The target is an N-acetyltransferase from Corynebacterium.

Target sequence: MEQTSSPGTNAAQGDSRLEVSRTESSYLLDVEGQRAGFADFLDRGEVRDFNHTVVFPEFRGRGLSAPLIEGALQDTRRAGLKVRPTCSAVARFIEGNPEYQDLVVQEG

Starting minibinder sequence: SMNLTIEELMEFHDWLKKNGLYEEFLGAKDEDEQIEIAKKYVKDEEVAKAYVEQAKKVFAPADND

The two are predicted to dock like this:
């Protein structure tokens, strides 16, 4: 199969493996099997309210909130739920990634 | 001086949510109130202080990076 390459593609290679999973109340980010952060949520009917997003200190400065939040939003879409972006990190992510704007619950 | 693991802090986080204490913990007026809440989880005051101190640093909102 044909490979495509981009100029300057030497992004984080090697040991970085990112996984986003979900519990009853949080999305969890693991990097190489080590817990790196979470995004808390509270479900009310068909709305998932994202109210607290954390990247642990050892993992800050790497842009890891983005894959965490994107994974959470993609899973929320697959679940057929709407989003209330109470947490400012999620709100800012959606502002910078308008393809997720259709998930945002109106009025609130 | 106590070094809590991420798993221990996450257990505390989950406990706060399950017991309806998470909003109270985040909105506490001072550290002493947070320590009193943490003492409901662990009895030892020095351990409770460690949970509060480390939770503050570790669970800072991502947009404050």
């Amino acid at each position: 199969m044909e490979q495509t390459s981009s100029p300057g593609t030497n992004a984080a290679q090697g040991d970085s493996r990112l996984e986003v999973s979900r519990t009853e109340s949080s999305y969890l980010l693991d990097v190489e099997g080590q817990r790196a952060g979470f995004a808390d949520f509270l479900d009310r009917g068909e709305v998932r309210d994202f109210n607290h997003t954390v990247v642990f200190p050892e993992f800050r400065g790497r842009g890891l909130s983005a894959p965490l939040i994107e994974g959470a939003l993609q899973d929320t879409r697959r679940a057929g739920l709407k989003v209330r972006p109470t947490c400012s990190a999620v709100a800012r992510f959606i502002e910078g990634n308008p393809e997720y704007q259709d998930l945002v619950v109106q009025e609130g | 001086s106590m070094n809590l693991t991420i798993e221990e802090l996450m257990e505390f986080h989950d406990w706060l949510k399950k017991n309806g204490l998470y909003e109270e913990f985040l909105g506490a007026k001072d550290e002493d109130e947070q320590i009193e809440i943490a003492k409901k989880y662990v009895k030892d005051e020095e351990v409770a202080k460690a949970y509060v101190e480390q939770a503050k640093k570790v669970f800072a909102p991502a947009d404050n990076d």

All structures and effects described here come from computation, and none has been measured in an experiment.

## Candidate 1: position 47

The mutation is V to T at position 47, in the binder's fourth helix, where valine makes no steady target contact. It is predicted to improve binding, and this candidate becomes the template. Threonine also stays clear of the target. Elsewhere, binder Y22 now rests against target D40 and binder E23 hydrogen-bonds to target N51, so any benefit is probably indirect.

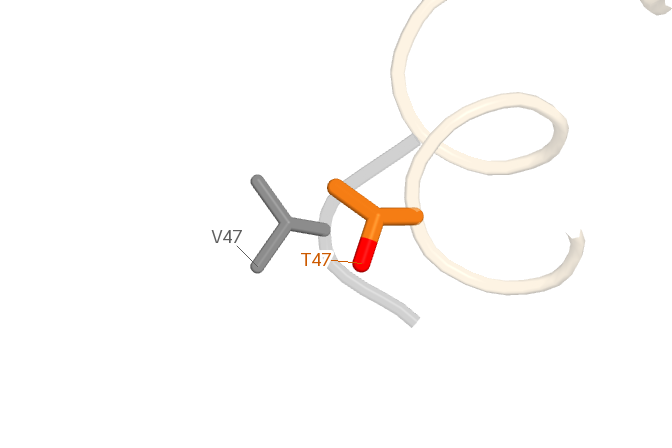
V to T at position 47, with no target residue near enough to draw; close-ups show old side chains in gray, new ones in orange and target residues in blue. These views use one predicted model apiece and draw its polar contacts as dashes; the description keeps to bonds found in a majority of the models.

## Candidate 2: positions 6 and 58

This candidate combines I to M at position 6, in the first helix, with V to I at position 58, in the fourth. Both original residues touch target F56, and V58 also meets target P57 and hydrogen-bonds through its backbone to target R60. The pair is expected to hurt badly. M6 reaches target R35 as well as F56, but binder residues 57 and 58 lose their backbone bonds to R60. Extra bulk may displace the helix end, though neither mutation can be singled out.

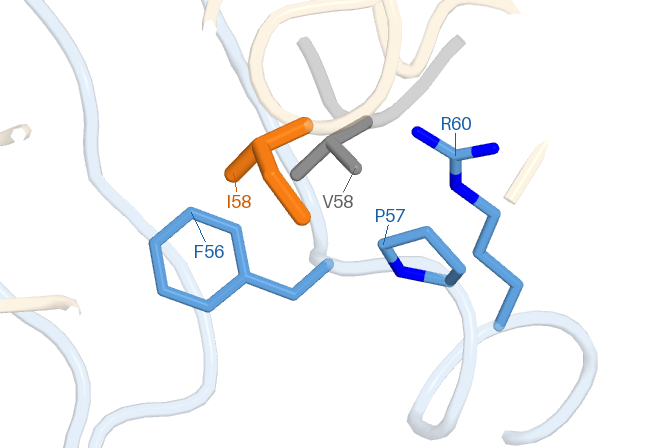
V to I at position 58, with target F56, P57 and R60.

## Candidate 3: position 64

N to D at position 64 alters a residue in the binder's tail that has no steady target contact. Predicted binding is essentially unchanged, and the template stays. Aspartate finds no lasting partner either, which probably explains why the added charge matters little.

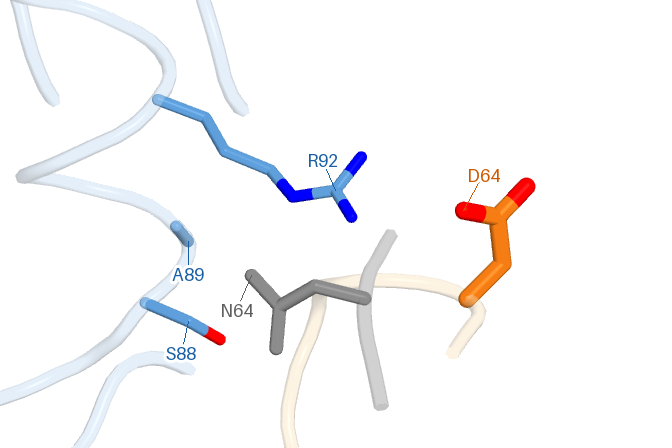
N to D at position 64, with target S88, A89 and R92.

## Candidate 4: position 17

K to R at position 17 replaces a first-helix lysine that hydrogen-bonds to target S25 and S26 and forms a salt bridge with target D40. The mutation is predicted to impair binding. Arginine keeps the salt bridge but exchanges the serines for the backbone of target F41. Positive charge alone seems insufficient, and lysine's compact tip may fit this polar patch better.

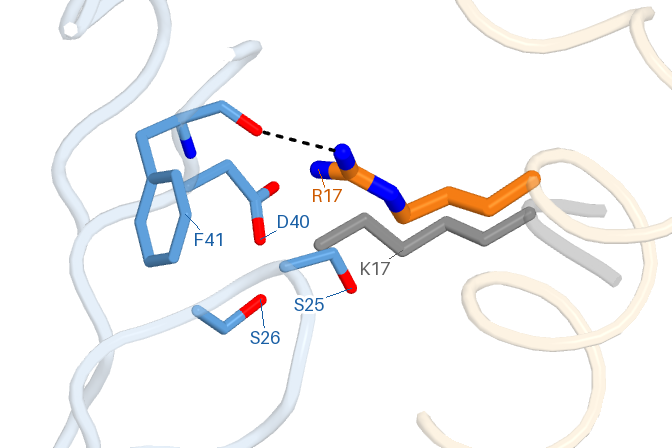
K to R at position 17, with target S25, S26, D40 and F41.

## Candidate 5: positions 17 and 57

K to D at position 17 comes with K to G at position 57. The first lysine engages target S25, S26 and D40, while the second, in the fourth helix, bonds through its backbone to target R60. Together they are predicted to impair binding severely. D17 retains only a hydrogen bond to S25, and G57 keeps the backbone bond. An acid near D40 and a flexible glycine in a helix are both plausible liabilities.

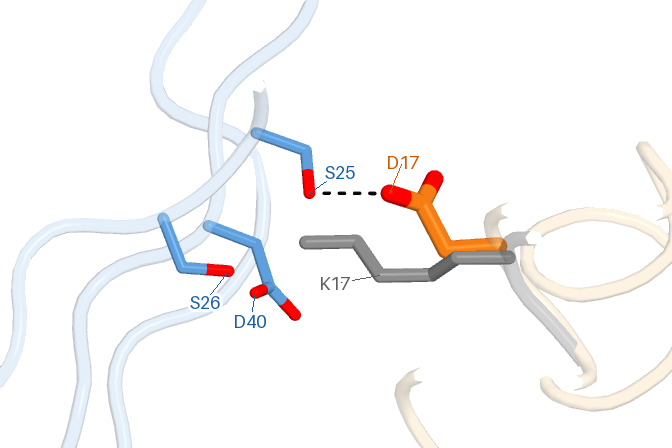
K to D at position 17, with target S25, S26 and D40.

## Candidate 6: positions 57 and 58

The mutations are K to E at position 57 and V to N at position 58. Both old residues make backbone bonds to target R60, and the valine lies against target F56 and P57. This combination is expected to help greatly and becomes the template. N58 preserves valine's contacts, E57 adds contact with P57, and binder M10 reaches target R35. Glutamate may be more welcome than lysine near R60, although no salt bridge appears, and asparagine often suits helix ends. Their separate contributions are unknown.

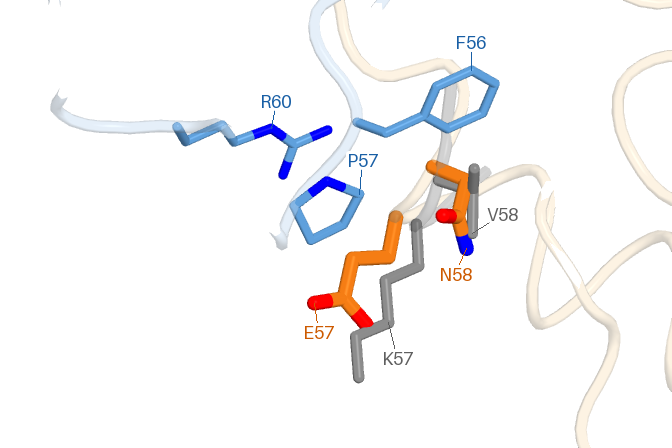
K to E at position 57 and V to N at position 58, with target F56, P57 and R60.

## Candidate 7: position 62

A to K at position 62 changes a tail residue that nestles against target T53 and V54 and shares a backbone hydrogen bond with T53. The mutation is expected to hurt substantially, so it is dropped. Lysine keeps that bond but lies against target S65 and A89 instead, while binder E57 loses contact with target P57. The long side chain probably cannot occupy alanine's snug site.

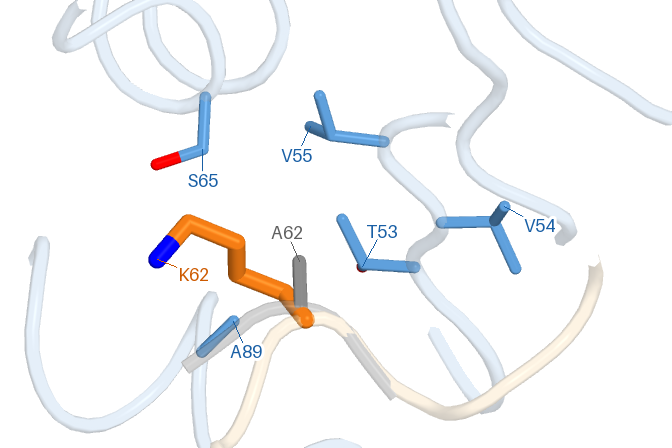
A to K at position 62, with target T53, V54, V55, S65 and A89.

## Candidate 8: position 65

D to S at position 65 replaces the binder's last residue, which hydrogen-bonds to target S65. No appreciable change in binding is predicted, and the aspartate is kept. The new serine has no steady contact, and binder N58 loses its backbone bond to target R60. A bond from a presumably mobile chain end may be worth little.

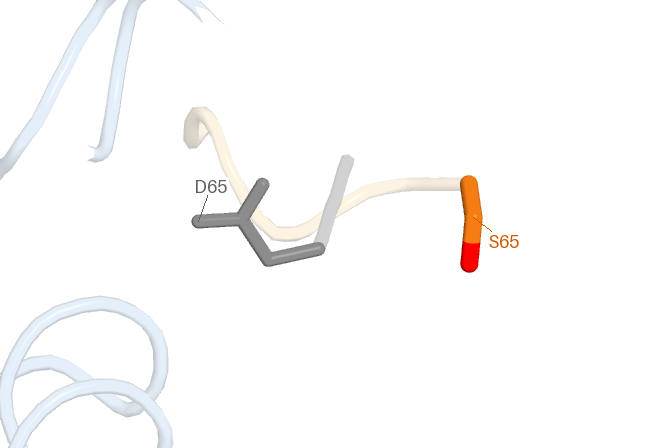
D to S at position 65, with the old binder laid onto the new pose and no target residue near enough to draw.

## Candidate 9: position 59

F to K at position 59 removes a fourth-helix ring that sits against target F38 and F56, from a residue whose backbone bonds to target H52. This is predicted to impair binding drastically. The complex cannot be modelled with confidence, so no new contacts can be assigned. A charged side chain is probably a poor substitute on this aromatic surface.

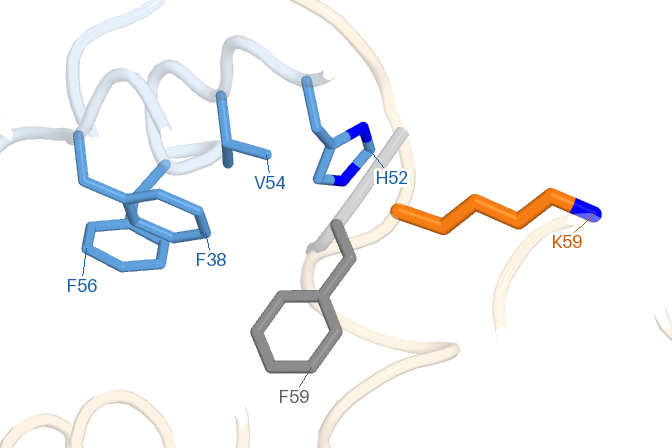
F to K at position 59, with target F38, H52, V54 and F56.

## Candidate 10: positions 6 and 9

I to T at position 6 accompanies L to I at position 9, both in the first helix. I6 contacts target R35 and F56, whereas L9 has no steady target partner. The pair is expected to hurt considerably and is not retained. T6 keeps the same partners, I9 only grazes F56, and binder F59 loses contact with that ring. Reduced hydrophobic surface or altered helix packing could be responsible.

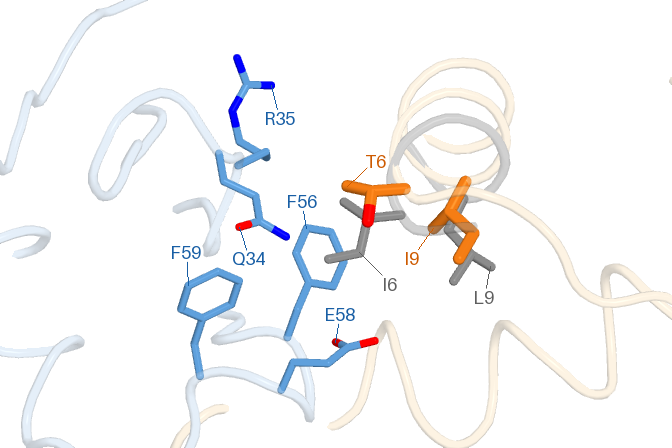
I to T at position 6 and L to I at position 9, with target Q34, R35, F56, E58 and F59.

## Candidate 11: positions 13 and 58

Here H to Y at position 13 joins N to Y at position 58. The first-helix histidine rests on target F38 and D40, hydrogen-bonding to the latter, while the asparagine contacts target F56, P57 and R60. The mutations are predicted to impair binding strongly. Y58 gains a hydrogen bond to target E58, but Y13 loses D40, and binder M10 loses target R35 and F56. Either large ring could be pushing the first helix out of place.

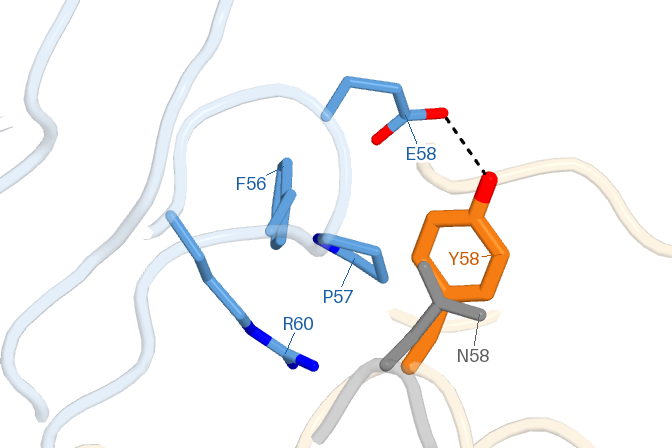
N to Y at position 58, with target F56, P57, E58 and R60.

## Candidate 12: positions 6 and 59

I to H at position 6 is paired with F to Y at position 59. Binder I6 touches target R35 and F56, and binder F59 contacts target F38, F56 and H52. These mutations are expected to hurt a great deal. H6 gives up R35 and hydrogen-bonds to target E58, while Y59 loses F56. Added polarity may disturb the hydrophobic cluster, but the blame cannot be divided.

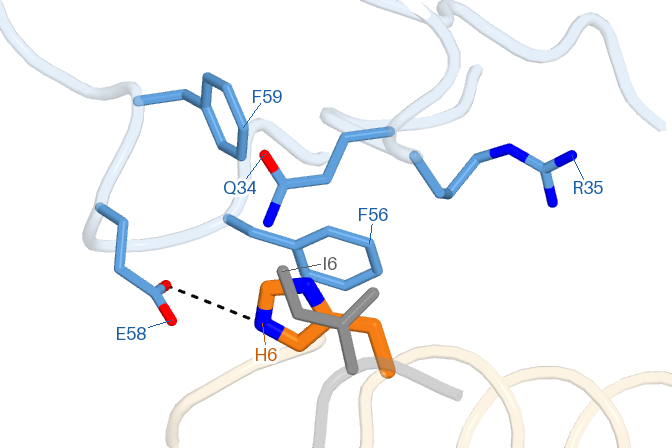
I to H at position 6, with target Q34, R35, F56, E58 and F59.

## Candidate 13: position 17

K to H at position 17 replaces the lysine that links target S25, S26 and D40. The change is predicted to impair binding sharply. Histidine touches S25 and hydrogen-bonds to D40, but the salt bridge and the bonds to the serines disappear. Shorter and mostly neutral, it seems to supply neither lysine's reach nor its charge.

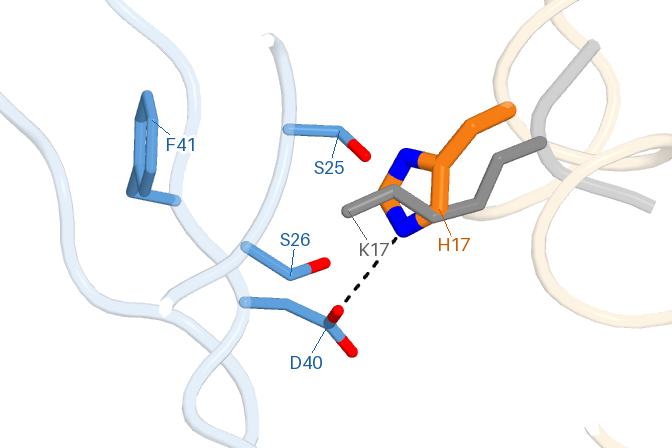
K to H at position 17, with target S25, S26, D40 and F41.

## Candidate 14: position 58

N to L at position 58 changes the residue that lies on target F56 and P57 and makes a backbone bond to target R60. It is expected to hurt markedly. Leucine retains only F56, and binder I6 and M10 both lose target R35. Fit at the helix end seems to matter more than hydrophobicity, consistent with the earlier candidates carrying isoleucine or tyrosine here.

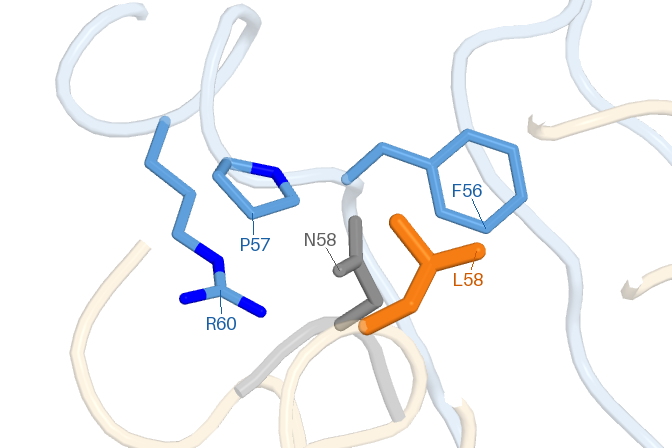
N to L at position 58, with target F56, P57 and R60.

## Candidate 15: position 6

I to T at position 6 now appears alone, replacing the isoleucine against target R35 and F56. The mutation is predicted to impair binding. Threonine keeps both partners but probably buries less nonpolar surface. The penalty is milder than in candidate 10, suggesting that the mutation at position 9 adds to the harm there.

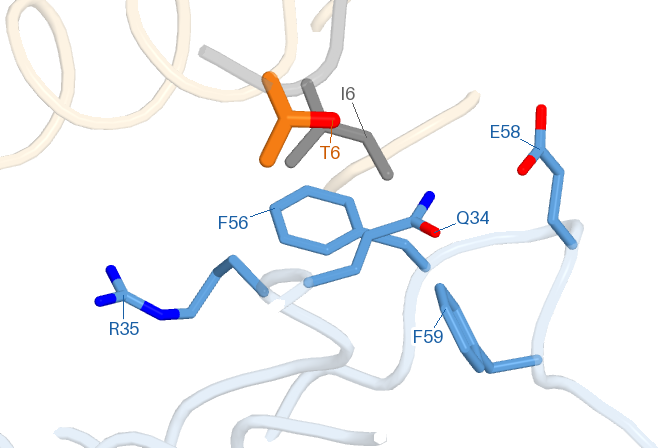
I to T at position 6, with target Q34, R35, F56, E58 and F59.

## Candidate 16: position 9

L to G at position 9 removes a side chain with no steady target contact. The mutation is expected to hurt severely, and the template stands. Glycine makes no contact either, but binder I6 and M10 lose target R35, and binder E23 loses target N51. Leucine probably supports the first helix and so positions its neighbors.

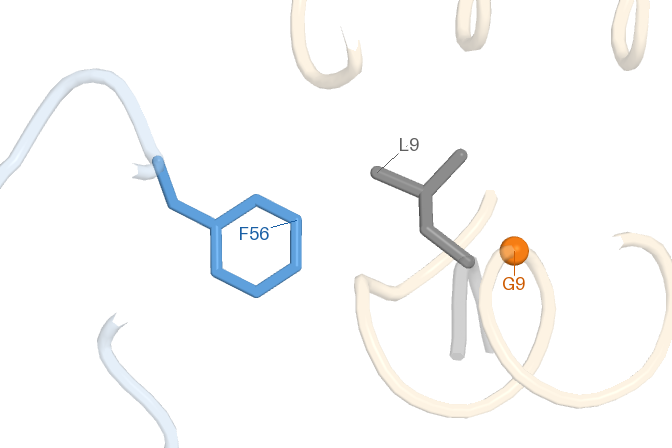
L to G at position 9, with target F56.

## Candidate 17: position 22

Y to F at position 22 removes the hydroxyl from a second-helix residue that hydrogen-bonds to target D40 and rests against D40 and target H52. This is predicted to improve binding, making the candidate the new template. F22 lies against target F38 and H52, while binder K17 loses its salt bridge and its hydrogen bonds to the serine side chains. Better aromatic packing may outweigh those polar interactions.

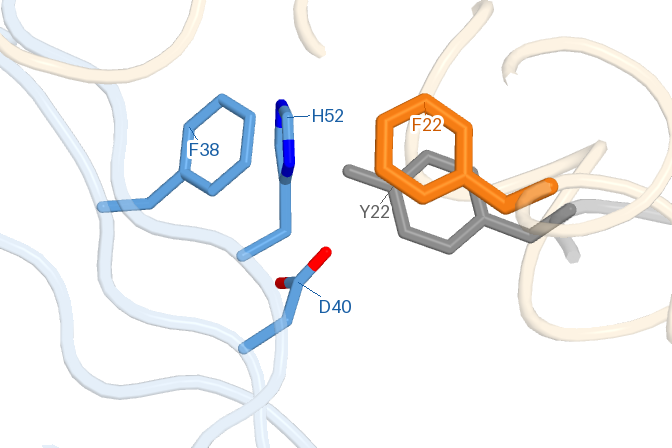
Y to F at position 22, with target F38, D40 and H52.

## Candidate 18: position 64

N to D at position 64 returns on the current template, where the tail asparagine still lacks a steady contact. It is expected neither to help nor to hurt, and asparagine stays. Aspartate again finds no stable partner, suggesting that this position contributes little.

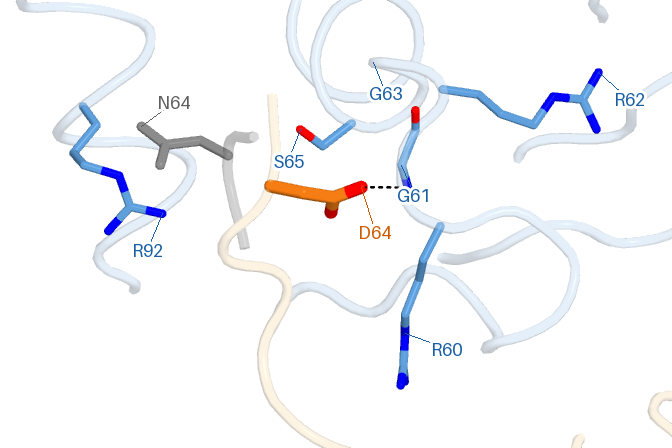
N to D at position 64, with target R60, G61, R62, G63, S65 and R92.

## The resulting design

Candidate 17 is the best overall, carrying Y to F at position 22, V to T at position 47, K to E at position 57 and V to N at position 58. Its interface is modelled with confidence, and it is predicted to bind far better than the starting design.

Final sequence: SMNLTIEELMEFHDWLKKNGLFEEFLGAKDEDEQIEIAKKYVKDEETAKAYVEQAKENFAPADND

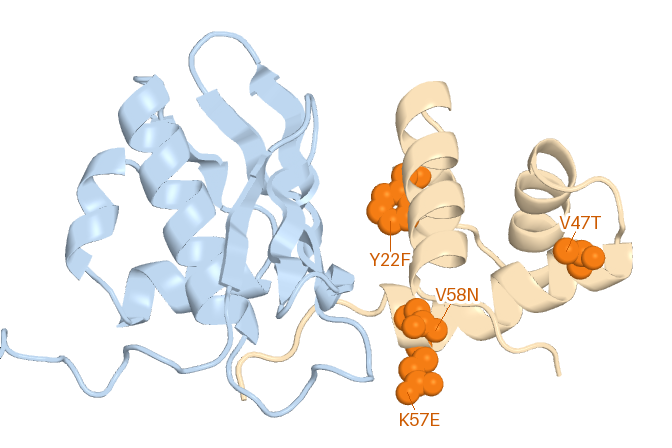
The final complex, with the target in pale blue, the binder in pale orange and side chains that differ from the start as orange spheres.

## What the target prefers

The predictions favor hydrophobic cover for target F38 and F56, supplied by binder I6, M10, F22 and F59. Binder F22, L26 and P61 flank target H52, while binder H13 and E23 hydrogen-bond to target D40 and N51, respectively. Lysine is the preferred residue among those tried at binder position 17, although in the final model it only rests against D40.

Beside target P57 and R60, the predictions favor binder E57 and N58 as a pair, followed by a small alanine at position 62 against target T53 and V54. They also favor keeping binder L9 and T47, despite their lack of steady contacts. They disfavor polar replacements at binder positions 6 and 59, bulky side chains at 58 and 62, and glycine at 9. The mutations tried at the last two tail positions make little predicted difference.